Student: The target is a response regulator receiver domain-containing protein from Hyphomicrobiales: MRILVVEDDPLIREFVVDALREEGHQVIHAADGEEALAWCKRKVAEVLVTDVKLPGKIDGWQIAEQCREHDPRLPVIYATGFSPVTPRPVAGSLVLQKPYHPDQVVAAIREMTGRKR

The starting antibody Fv, numbered sequentially along each chain, is: VH: QVQLVQSGAEVKETGESLNISCKVSGNPSLGRSISWVRQMPGNGLEWMGRIRPYFGSPNYRPSFQGHVTISADKSTSTAYLQWRSLKASDTAMYYCARANYAKIDGSDFPAGLAIWGQGTMVTVSS VL: EIVMTQSPLTLPVTPGAPASISCRSSQSLLLSFGNSLLDWYLQKPGQSPQLLIYLASNRFSGVPDRFSGSGSGTDFTLKISRVEAEDVGVYYCMQFLGGRDFGQGTRLEIK

Predicted starting complex, target first:
């Protein structure tokens, strides 16, 4: 599947990208919310994996909400750590608590997309 | 340039413990998985499980869960396959294998067991 | 677990002749955007397995162009346009949609 990964930490991004590619996925990555939203407008991603806290003014909650405006059924997986903002996950999403194993992202994608026709 | 170098052949008796190794040489990515593959004499390949050395939590094929232990030492870039009590049916060739991501030349190289160790023959006599 | 069934299990071939190996999965290996999660491997006598084809149809680096993969979903084929002596060995398909499962292997032999 084509996966949009939004993660600003280069090392965490590398680990997640590696795990997804090992499962045959194509990965598009973004380091911030502005880059992520640009990809969502192109409607090329089938799954969104996003860190909640990101540099700039756009967080992972907002990224998911706005990407769902373009693709209402987009599967969403959040990676969250400590955040002062009240969680507001989009419907049917999954939330992974940091620290997480990148294979948890692989398993979450399998669960969310394996149930869809 | 990345190579997988396995420990040498083992001749053991039923009930003994064993730990065989697979060292990643070159500039290894510790987040990439190392798989273990069994080949019993005269038989095909069986994927046993995998581990990402940086994280240390293995994934097993269900039929191997509880029968072997897959572990890693990230400081030495080494994966291990361990038995607490060998059975004669553990006689096999054991390979480690890893995906290769070709970021060189702009090729996006998705999953595939592109890099294989030389194999470790384990012989268990009763 | 996805059952991978290869045919034939033994394939005797005259040097220079074409060869075709079939692999069938118990469920579809197709992801969106047309990718099927199937690889082909060759194990030459006395050697470790080597990757030939990834994602059903892509030749791995250094693999001669006489090897080609095709198929999608549940039915896959590996073809060798002109078999050479160095092609002798056992060919395996492997699915990686859920876990990893190899086919039984197809032993290619020279007549």
């Amino acid at each position: 599947m084509r996966i949009l990964v939004v993660e600003d930490d280069p090392l965490i991004r590398e680990f997640v990208v590696d795990a997804l590619r090992e499962e045959g996925h194509q990965v598009i990555h973004a380091a911030d919310g502005e880059e992520a939203l640009a990809w969502c407008k192109r409607k090329v991603a089938e799954v969104l994996v996003t860190d909640v806290k990101l540099p700039g003014k756009i967080d992972g909650w907002q990224i998911a909400e706005q990407c769902r405006e373009h693709d209402p059924r987009l599967p969403v997986i959040y990676a969250t750590g400590f955040s002062p903002v009240t969680p507001r996950p989009v419907a049917g999403s999954l939330v992974l608590q940091k620290p997480y194993h990148p294979d948890q992202v692989v398993a979450a994608i399998r669960e969310m997309t394996g149930r869809k026709r | 340039q990345v190579q997988l170098v396995q420990s040498g052949a083992e001749v053991k008796e039923t009930g003994e413990s064993l730990n065989i190794s697979c060292k990643v040489s070159g500039n290894p990515s510790l987040g990439r998985s190392i798989s273990w593959v069994r080949q019993m004499p005269g038989n095909g390949l069986e994927w046993m499980g995998r581990i990402r050395p940086y994280f240390g939590s293995p994934n097993y094929r269900p039929s191997f869960q509880g029968h072997v232990t897959i572990s890693a030492d990230k400081s030495t870039s080494t994966a291990y396959l361990q038995w607490r009590s060998l059975k004669a049916s553990d006689t096999a060739m054991y390979y480690c294998a890893r995906a290769n991501y070709a970021k060189i030349d702009g090729s996006d190289f998705p999953a595939g067991l592109a890099i294989w160790g030389q194999g470790t023959m384990v012989t268990v006599s009763s | 677990e996805i059952v991978m069934t290869q045919s034939p299990l033994t394939l005797p071939v005259t040097p220079g002749a074409p060869a075709s190996i079939s692999c069938r999965s118990s469920q579809s290996l197709l992801l969106s955007f047309g990718n099927s999660l199937l690889d082909w491997y060759l194990q030459k006598p006395g050697q470790s397995p080597q990757l030939l084809i990834y994602l059903a149809s892509n030749r791995f680096s250094g693999v001669p162009d006489r090897f080609s993969g095709s198929g999608s979903g549940t039915d896959f084929t590996l073809k060798i346009s002109r078999v050479e002596a160095e092609d002798v060995g056992v060919y395996y398909c492997m699915q990686f949609l859920g876990g990893r499962d190899f086919g039984q292997g197809t032993r290619l032999e020279i007549k």

Where do they meet?

Tutor: Mainly along an acidic target helix bearing Phe15, Asp18, Glu22 and Glu23, and at nearby His101, Pro102 and Asp103. All structures and binding effects here are predicted, not measured.

Student: Round one puts serine in place of heavy-chain Gly31, methionine in place of heavy-chain Pro110 and aspartate in place of light-chain Phe33. The first two only graze the target, while Phe33 rests against its Arg2 and Glu46. What's the verdict?

Tutor: Favorable: stronger predicted binding, making this the current lead. Ser31 meets target Phe15 and hydrogen-bonds to Asp18, Met110 lies against target Asp18, Arg21 and Glu22, and Asp33 makes little contact. Fuller coverage of the helix probably helps, though no mutation is isolated.

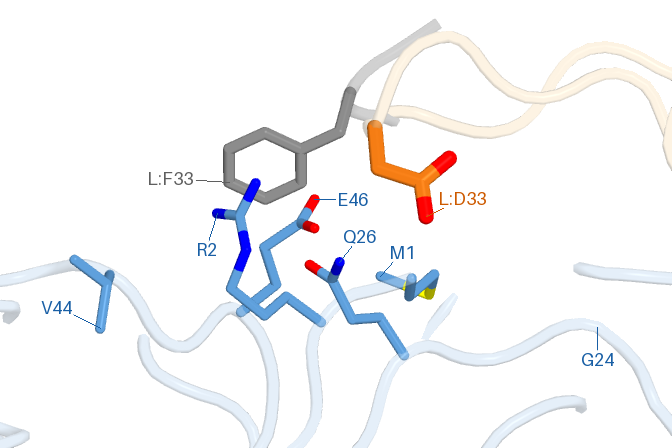
Aspartate (orange) in place of light-chain Phe33 (gray), with target residues including Arg2 and Glu46 (blue). Here and below, any dashes link polar atoms that lie close in one sampled model; only those that persist from model to model count as bonds in the text.

Student: Next come arginine in place of heavy-chain Ser33, which hydrogen-bonds to target Glu22, and lysine in place of heavy-chain Arg52, which salt-bridges target Glu22 and Asp103. Does binding strengthen?

Tutor: No, predicted binding weakens greatly, and no reliable pose emerges. Both mutations may disturb the network around target Glu22.

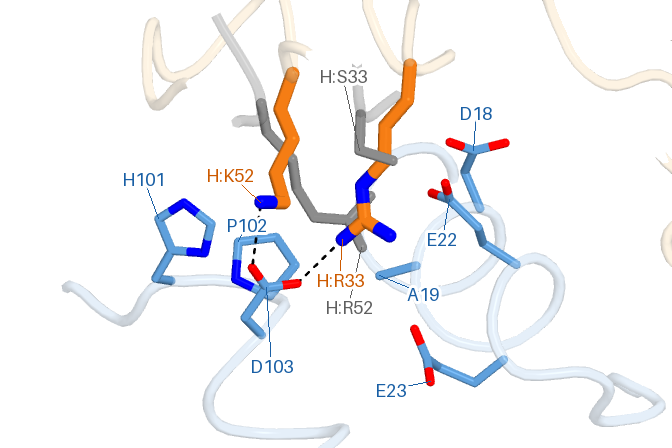
Heavy-chain Arg33 and Lys52 mutations, with target Glu22 and Asp103.

Student: Light-chain Leu97 and Gly98 both skim target Arg110. What do glycine in place of Leu97 and aspartate in place of Gly98 do to the interaction?

Tutor: They tighten it in the model, and both carry forward. The Gly97 backbone hydrogen-bonds to target Arg110, and heavy-chain Arg50 gains a salt bridge to target Asp103. Glycine may let the loop settle, while Asp98 may suit the positive charge of target Arg110 and Lys116, which it only brushes.

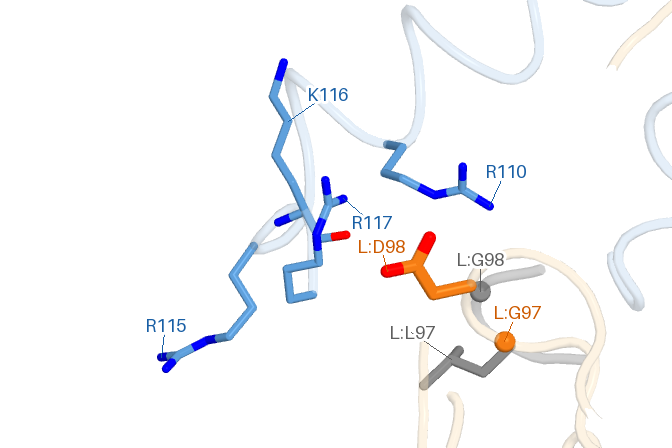
Light-chain Gly97 and Asp98 mutations, with target Arg110 and Lys116.

Student: Now take glycine in place of heavy-chain Arg52, leucine in place of heavy-chain Phe55 and tyrosine in place of light-chain Arg100. Phe55 sits against target Phe15, His101 and Pro102; the arginines pair with target Glu22, Glu23 and Asp103. Better or worse than the current lead?

Tutor: Far worse, by prediction, with no trustworthy pose. Removing two positive charges facing an acidic surface is a plausible cause.

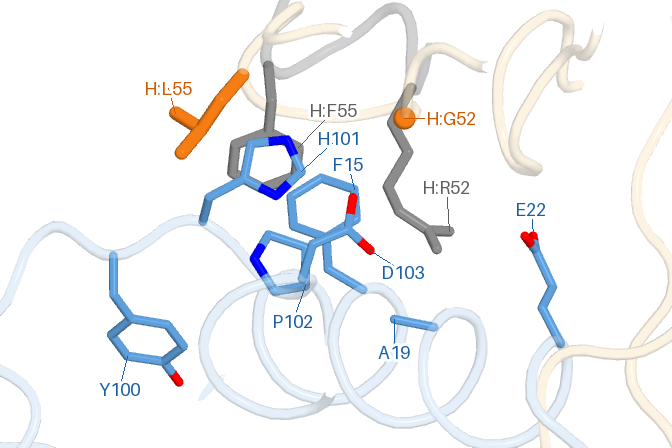
Heavy-chain Gly52 and Leu55 mutations laid onto the earlier pose, with target Phe15, Glu22 and Asp103.

Student: Round five restores heavy-chain Gly31 and light-chain Phe33 and Gly98, with threonine in place of heavy-chain Met110. The outgoing serine and methionine contact the target helix; both aspartates are peripheral. What's the verdict?

Tutor: Unfavorable: weaker computed binding. Gly31 loses the hydrogen bond to target Asp18, Thr110 and Gly98 make no lasting contact, and Phe33 only grazes target Glu46. The lost helix contacts probably matter.

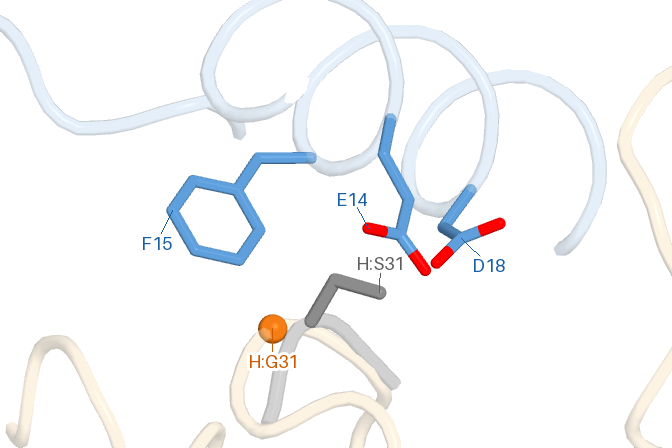
Glycine in place of heavy-chain Ser31, with target Glu14, Phe15 and Asp18.

Student: The heavy chain next takes serine in place of Phe55, tyrosine in place of Asn59 and threonine in place of Ser107. Phe55 covers the target's Phe15 patch; the others brush its Asp103 and Gln26, respectively. Is binding stronger?

Tutor: No, it is predicted to be much weaker. The pose is uncertain, but serine probably cannot replace the ring's packing.

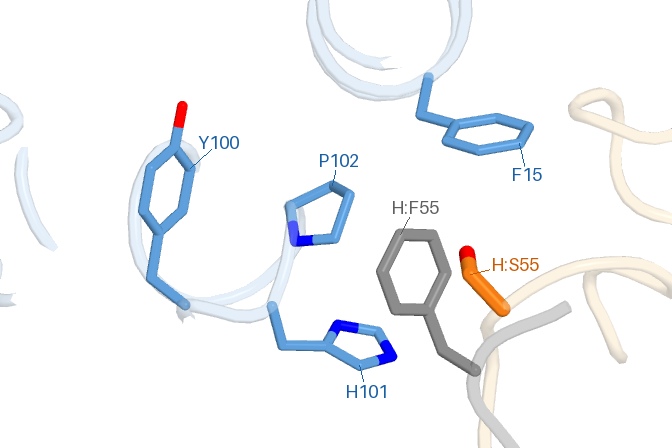
Serine in place of heavy-chain Phe55, with target Phe15, His101 and Pro102.

Student: Consider leucine, tyrosine and aspartate in place of heavy-chain Arg52, Phe55 and Met110, respectively, plus lysine in place of light-chain Phe96. Their target partners include Asp103, Phe15, Asp18 and Glu23, in that order. What happens to the interaction?

Tutor: It loosens sharply in the prediction, leaving no dependable pose. Removing arginine and adding aspartate near target Glu22 may spoil the charge match.

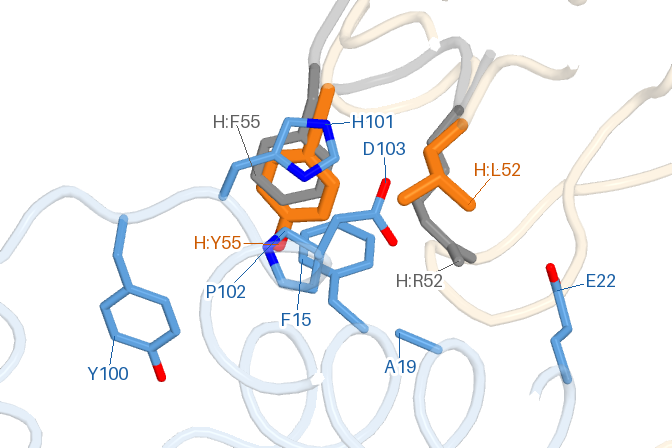
Heavy-chain Leu52 and Tyr55 mutations laid onto the earlier pose, with target Phe15, Glu22 and Asp103.

Student: Round eight has tyrosine in place of heavy-chain Asp108, which salt-bridges target Arg21, and leucine in place of light-chain Ser32, which hydrogen-bonds to target Glu46. Better or worse?

Tutor: Much worse, as modelled, and the new contacts cannot be assigned. Leucine's side chain cannot make that hydrogen bond, and either larger residue might crowd the interface.

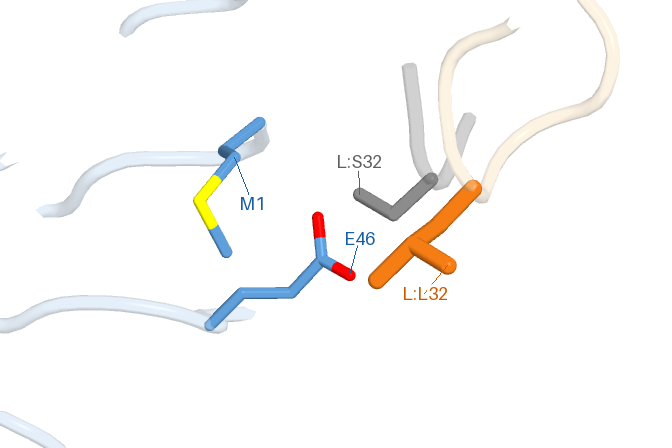
Leucine in place of light-chain Ser32, with target Met1 and Glu46.

Student: What's the verdict on tyrosine in place of heavy-chain Phe55, on the target's Phe15 patch, with serine in place of heavy-chain Gly56, which has no regular partner?

Tutor: Indifferent: no real predicted change, so the current lead stays. Tyr55 keeps the same contacts and Ser56 adds none, suggesting either ring fits.

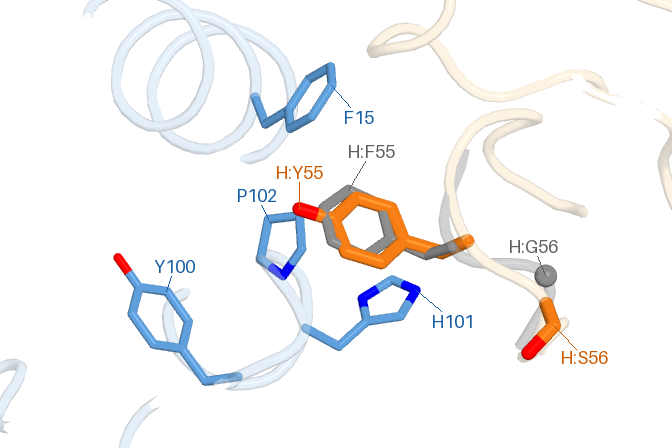
Heavy-chain Tyr55 and Ser56 mutations, with target Phe15, His101 and Pro102.

Student: Next are asparagine in place of heavy-chain Arg50, histidine in place of light-chain Leu37 and lysine in place of light-chain Arg100. Both arginines engage target Glu22 and Glu23; Leu37 skims target Glu23 and Gly24. Does binding strengthen?

Tutor: No, computed binding falls steeply. His37 hydrogen-bonds to the target's Glu23 backbone, but Asn50 loses contact and Lys100 scarcely reaches that glutamate. Lost salt bridges probably dominate, and positive charge alone may not replace arginine's geometry.

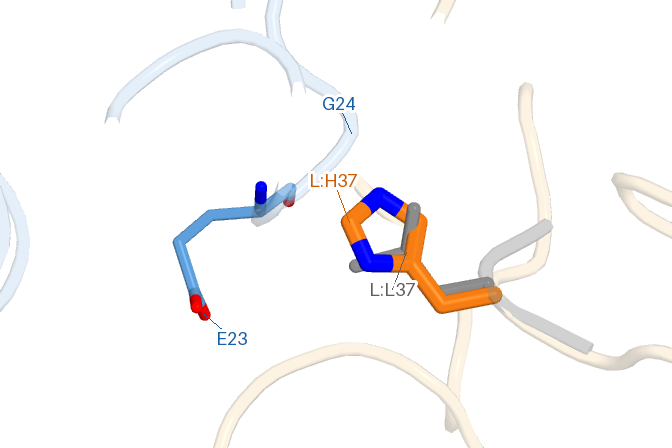
Histidine in place of light-chain Leu37, with target Glu23 and Gly24.

Student: Heavy-chain Ser33 and Tyr101 hydrogen-bond to target Glu22 and Asp18, respectively. What do tyrosine in place of Ser33 and leucine in place of Tyr101 do?

Tutor: They greatly loosen the modelled interaction. Tyr33 reaches target Asp103, but the original hydrogen bonds vanish, as do heavy-chain Arg50's bridges to target Glu22 and Asp103. The bulky ring may disrupt that network.

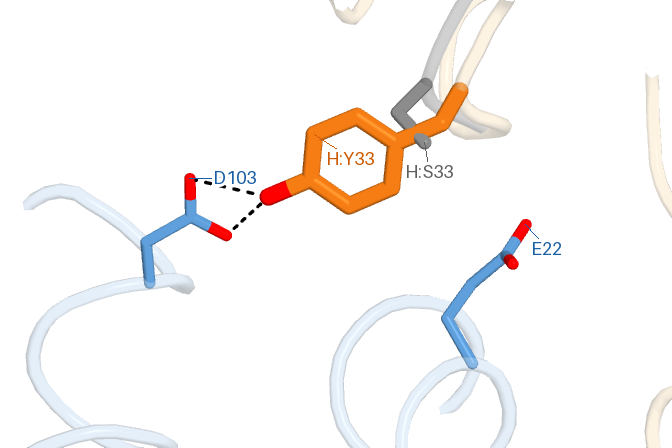
Tyrosine in place of heavy-chain Ser33, with target Glu22 and Asp103.

Student: Round twelve puts histidine, threonine, tyrosine and asparagine in place of heavy-chain Arg52, Phe55, Asn59 and Met110, respectively. Together these touch the target helix and its His101 to Asp103 stretch. Better or worse?

Tutor: Far worse is the prediction, without a credible pose. Losing salt bridges and aromatic packing together could explain it.

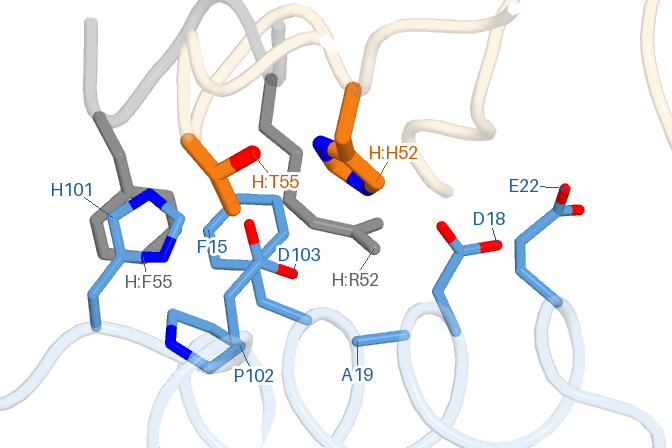
Heavy-chain His52 and Thr55 mutations, with target Phe15, Glu22 and Asp103.

Student: What's the verdict on arginine in place of heavy-chain Ser29, which grazes target Glu14 and Asp18, and glutamine in place of heavy-chain Phe55, on the target's Phe15 patch?

Tutor: Unfavorable: weaker expected binding. Arg29 salt-bridges target Glu14, while Gln55 keeps target His101 and Pro102 but loses Phe15. That aromatic contact seems to outweigh the new bridge.

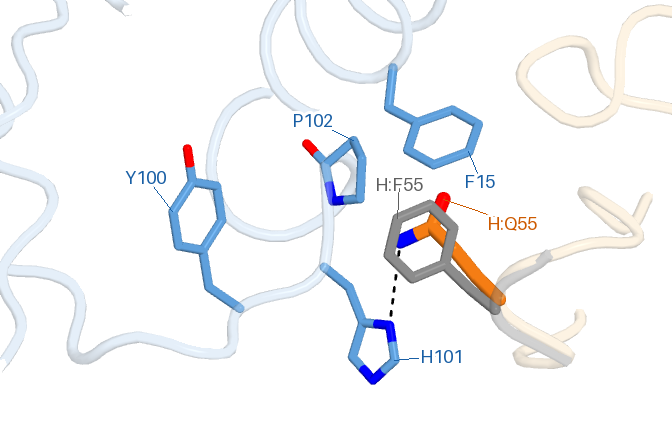
Glutamine in place of heavy-chain Phe55, with target Phe15, His101 and Pro102.

Student: Now comes arginine in place of heavy-chain Ser57, which brushes target His101, with threonine in place of light-chain Arg100, which holds target Glu23 and the Glu22 backbone. Is binding stronger?

Tutor: No, predicted binding is far weaker. Arg57 leans on target His101, but Thr100 loses contact, and heavy-chain Arg50 releases target Glu22 and Asp103. Light-chain Arg100 may steady the wider network.

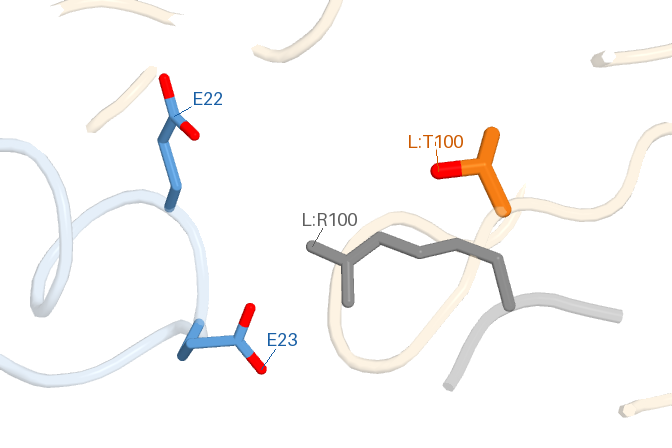
Threonine in place of light-chain Arg100, with target Glu22 and Glu23.

Student: What happens with tyrosine in place of heavy-chain Phe55, against target Phe15, and asparagine in place of light-chain Ser36, which has no stable contact?

Tutor: Nothing notable; the modelled interaction holds, and the current lead stays. Tyr55 again preserves the packing, and Asn36 finds no partner, which probably explains the tie.

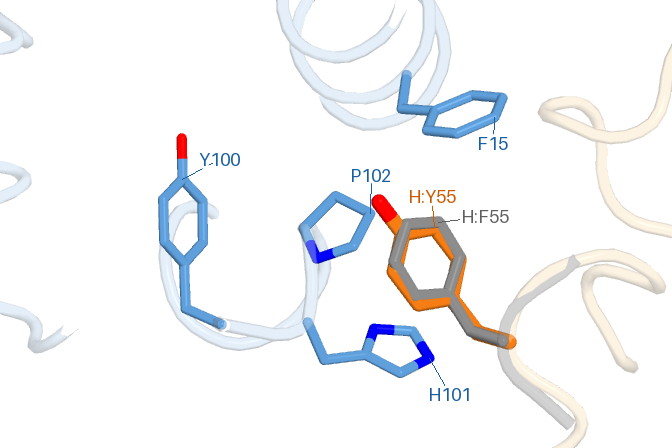
Tyrosine in place of heavy-chain Phe55, with target Phe15, His101 and Pro102.

Student: Take isoleucine, tyrosine and proline in place of heavy-chain Leu30, Phe55 and Asp108, respectively, plus alanine in place of light-chain Leu31. Leu30 lacks a steady partner, Phe55 covers the target's Phe15 patch, Asp108 salt-bridges target Arg21, and Leu31 skims target Met1 and Gly24. Better or worse?

Tutor: Better, by prediction, so all four carry forward. Ile30 joins Tyr55 against target Phe15, Pro108 contacts target Arg21 without the salt bridge, and Ala31 meets target Arg117. The added packing may help; tyrosine, seemingly neutral earlier, is unlikely to explain the gain alone.

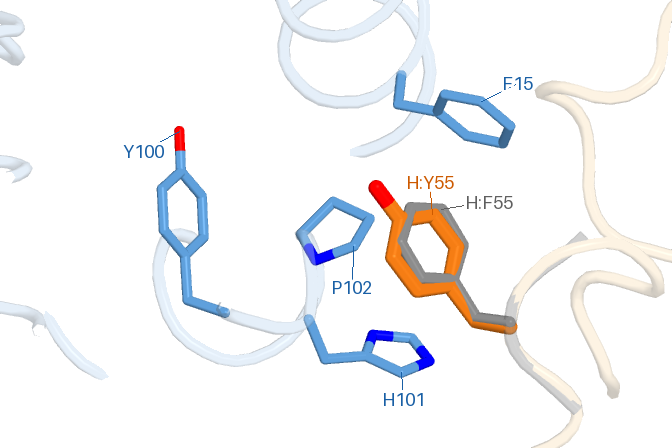
Tyrosine in place of heavy-chain Phe55, with target Phe15, His101 and Pro102.

Student: Which design is best overall?

Tutor: That one, combining rounds one, three and sixteen. Its interface is confidently modelled and its predicted binding is far better than at the start: VH: QVQLVQSGAEVKETGESLNISCKVSGNPSISRSISWVRQMPGNGLEWMGRIRPYYGSPNYRPSFQGHVTISADKSTSTAYLQWRSLKASDTAMYYCARANYAKIDGSPFMAGLAIWGQGTMVTVSS VL: EIVMTQSPLTLPVTPGAPASISCRSSQSLLASDGNSLLDWYLQKPGQSPQLLIYLASNRFSGVPDRFSGSGSGTDFTLKISRVEAEDVGVYYCMQFGDGRDFGQGTRLEIK

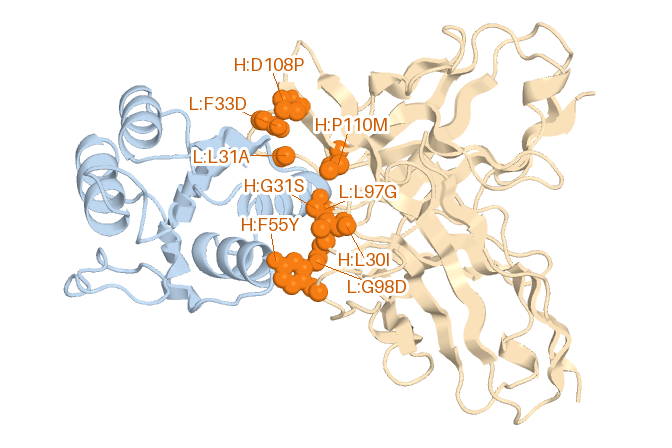
The final complex, with target pale blue, binder pale orange and side chains differing from the start as orange spheres.

Student: What does this target want from a binder?

Tutor: The predictions favor arginines at heavy-chain 50 and 52 and light-chain 100, facing target Glu22, Glu23 and Asp103, beside a small hydrogen-bonding serine at heavy-chain 33. They also favor phenylalanine or tyrosine at heavy-chain 55, against target Phe15, His101 and Pro102.

Around that core, predicted gains accompany packing from heavy-chain Ile30 and Met110 and hydrogen bonds from heavy-chain Ser31 and the light-chain Gly97 backbone. Because the mutations come in groups, individual credit remains an inference. The predictions argue against replacing the core arginines, even with lysine, enlarging heavy-chain Ser33, or giving up the aromatic ring for a new contact at the rim.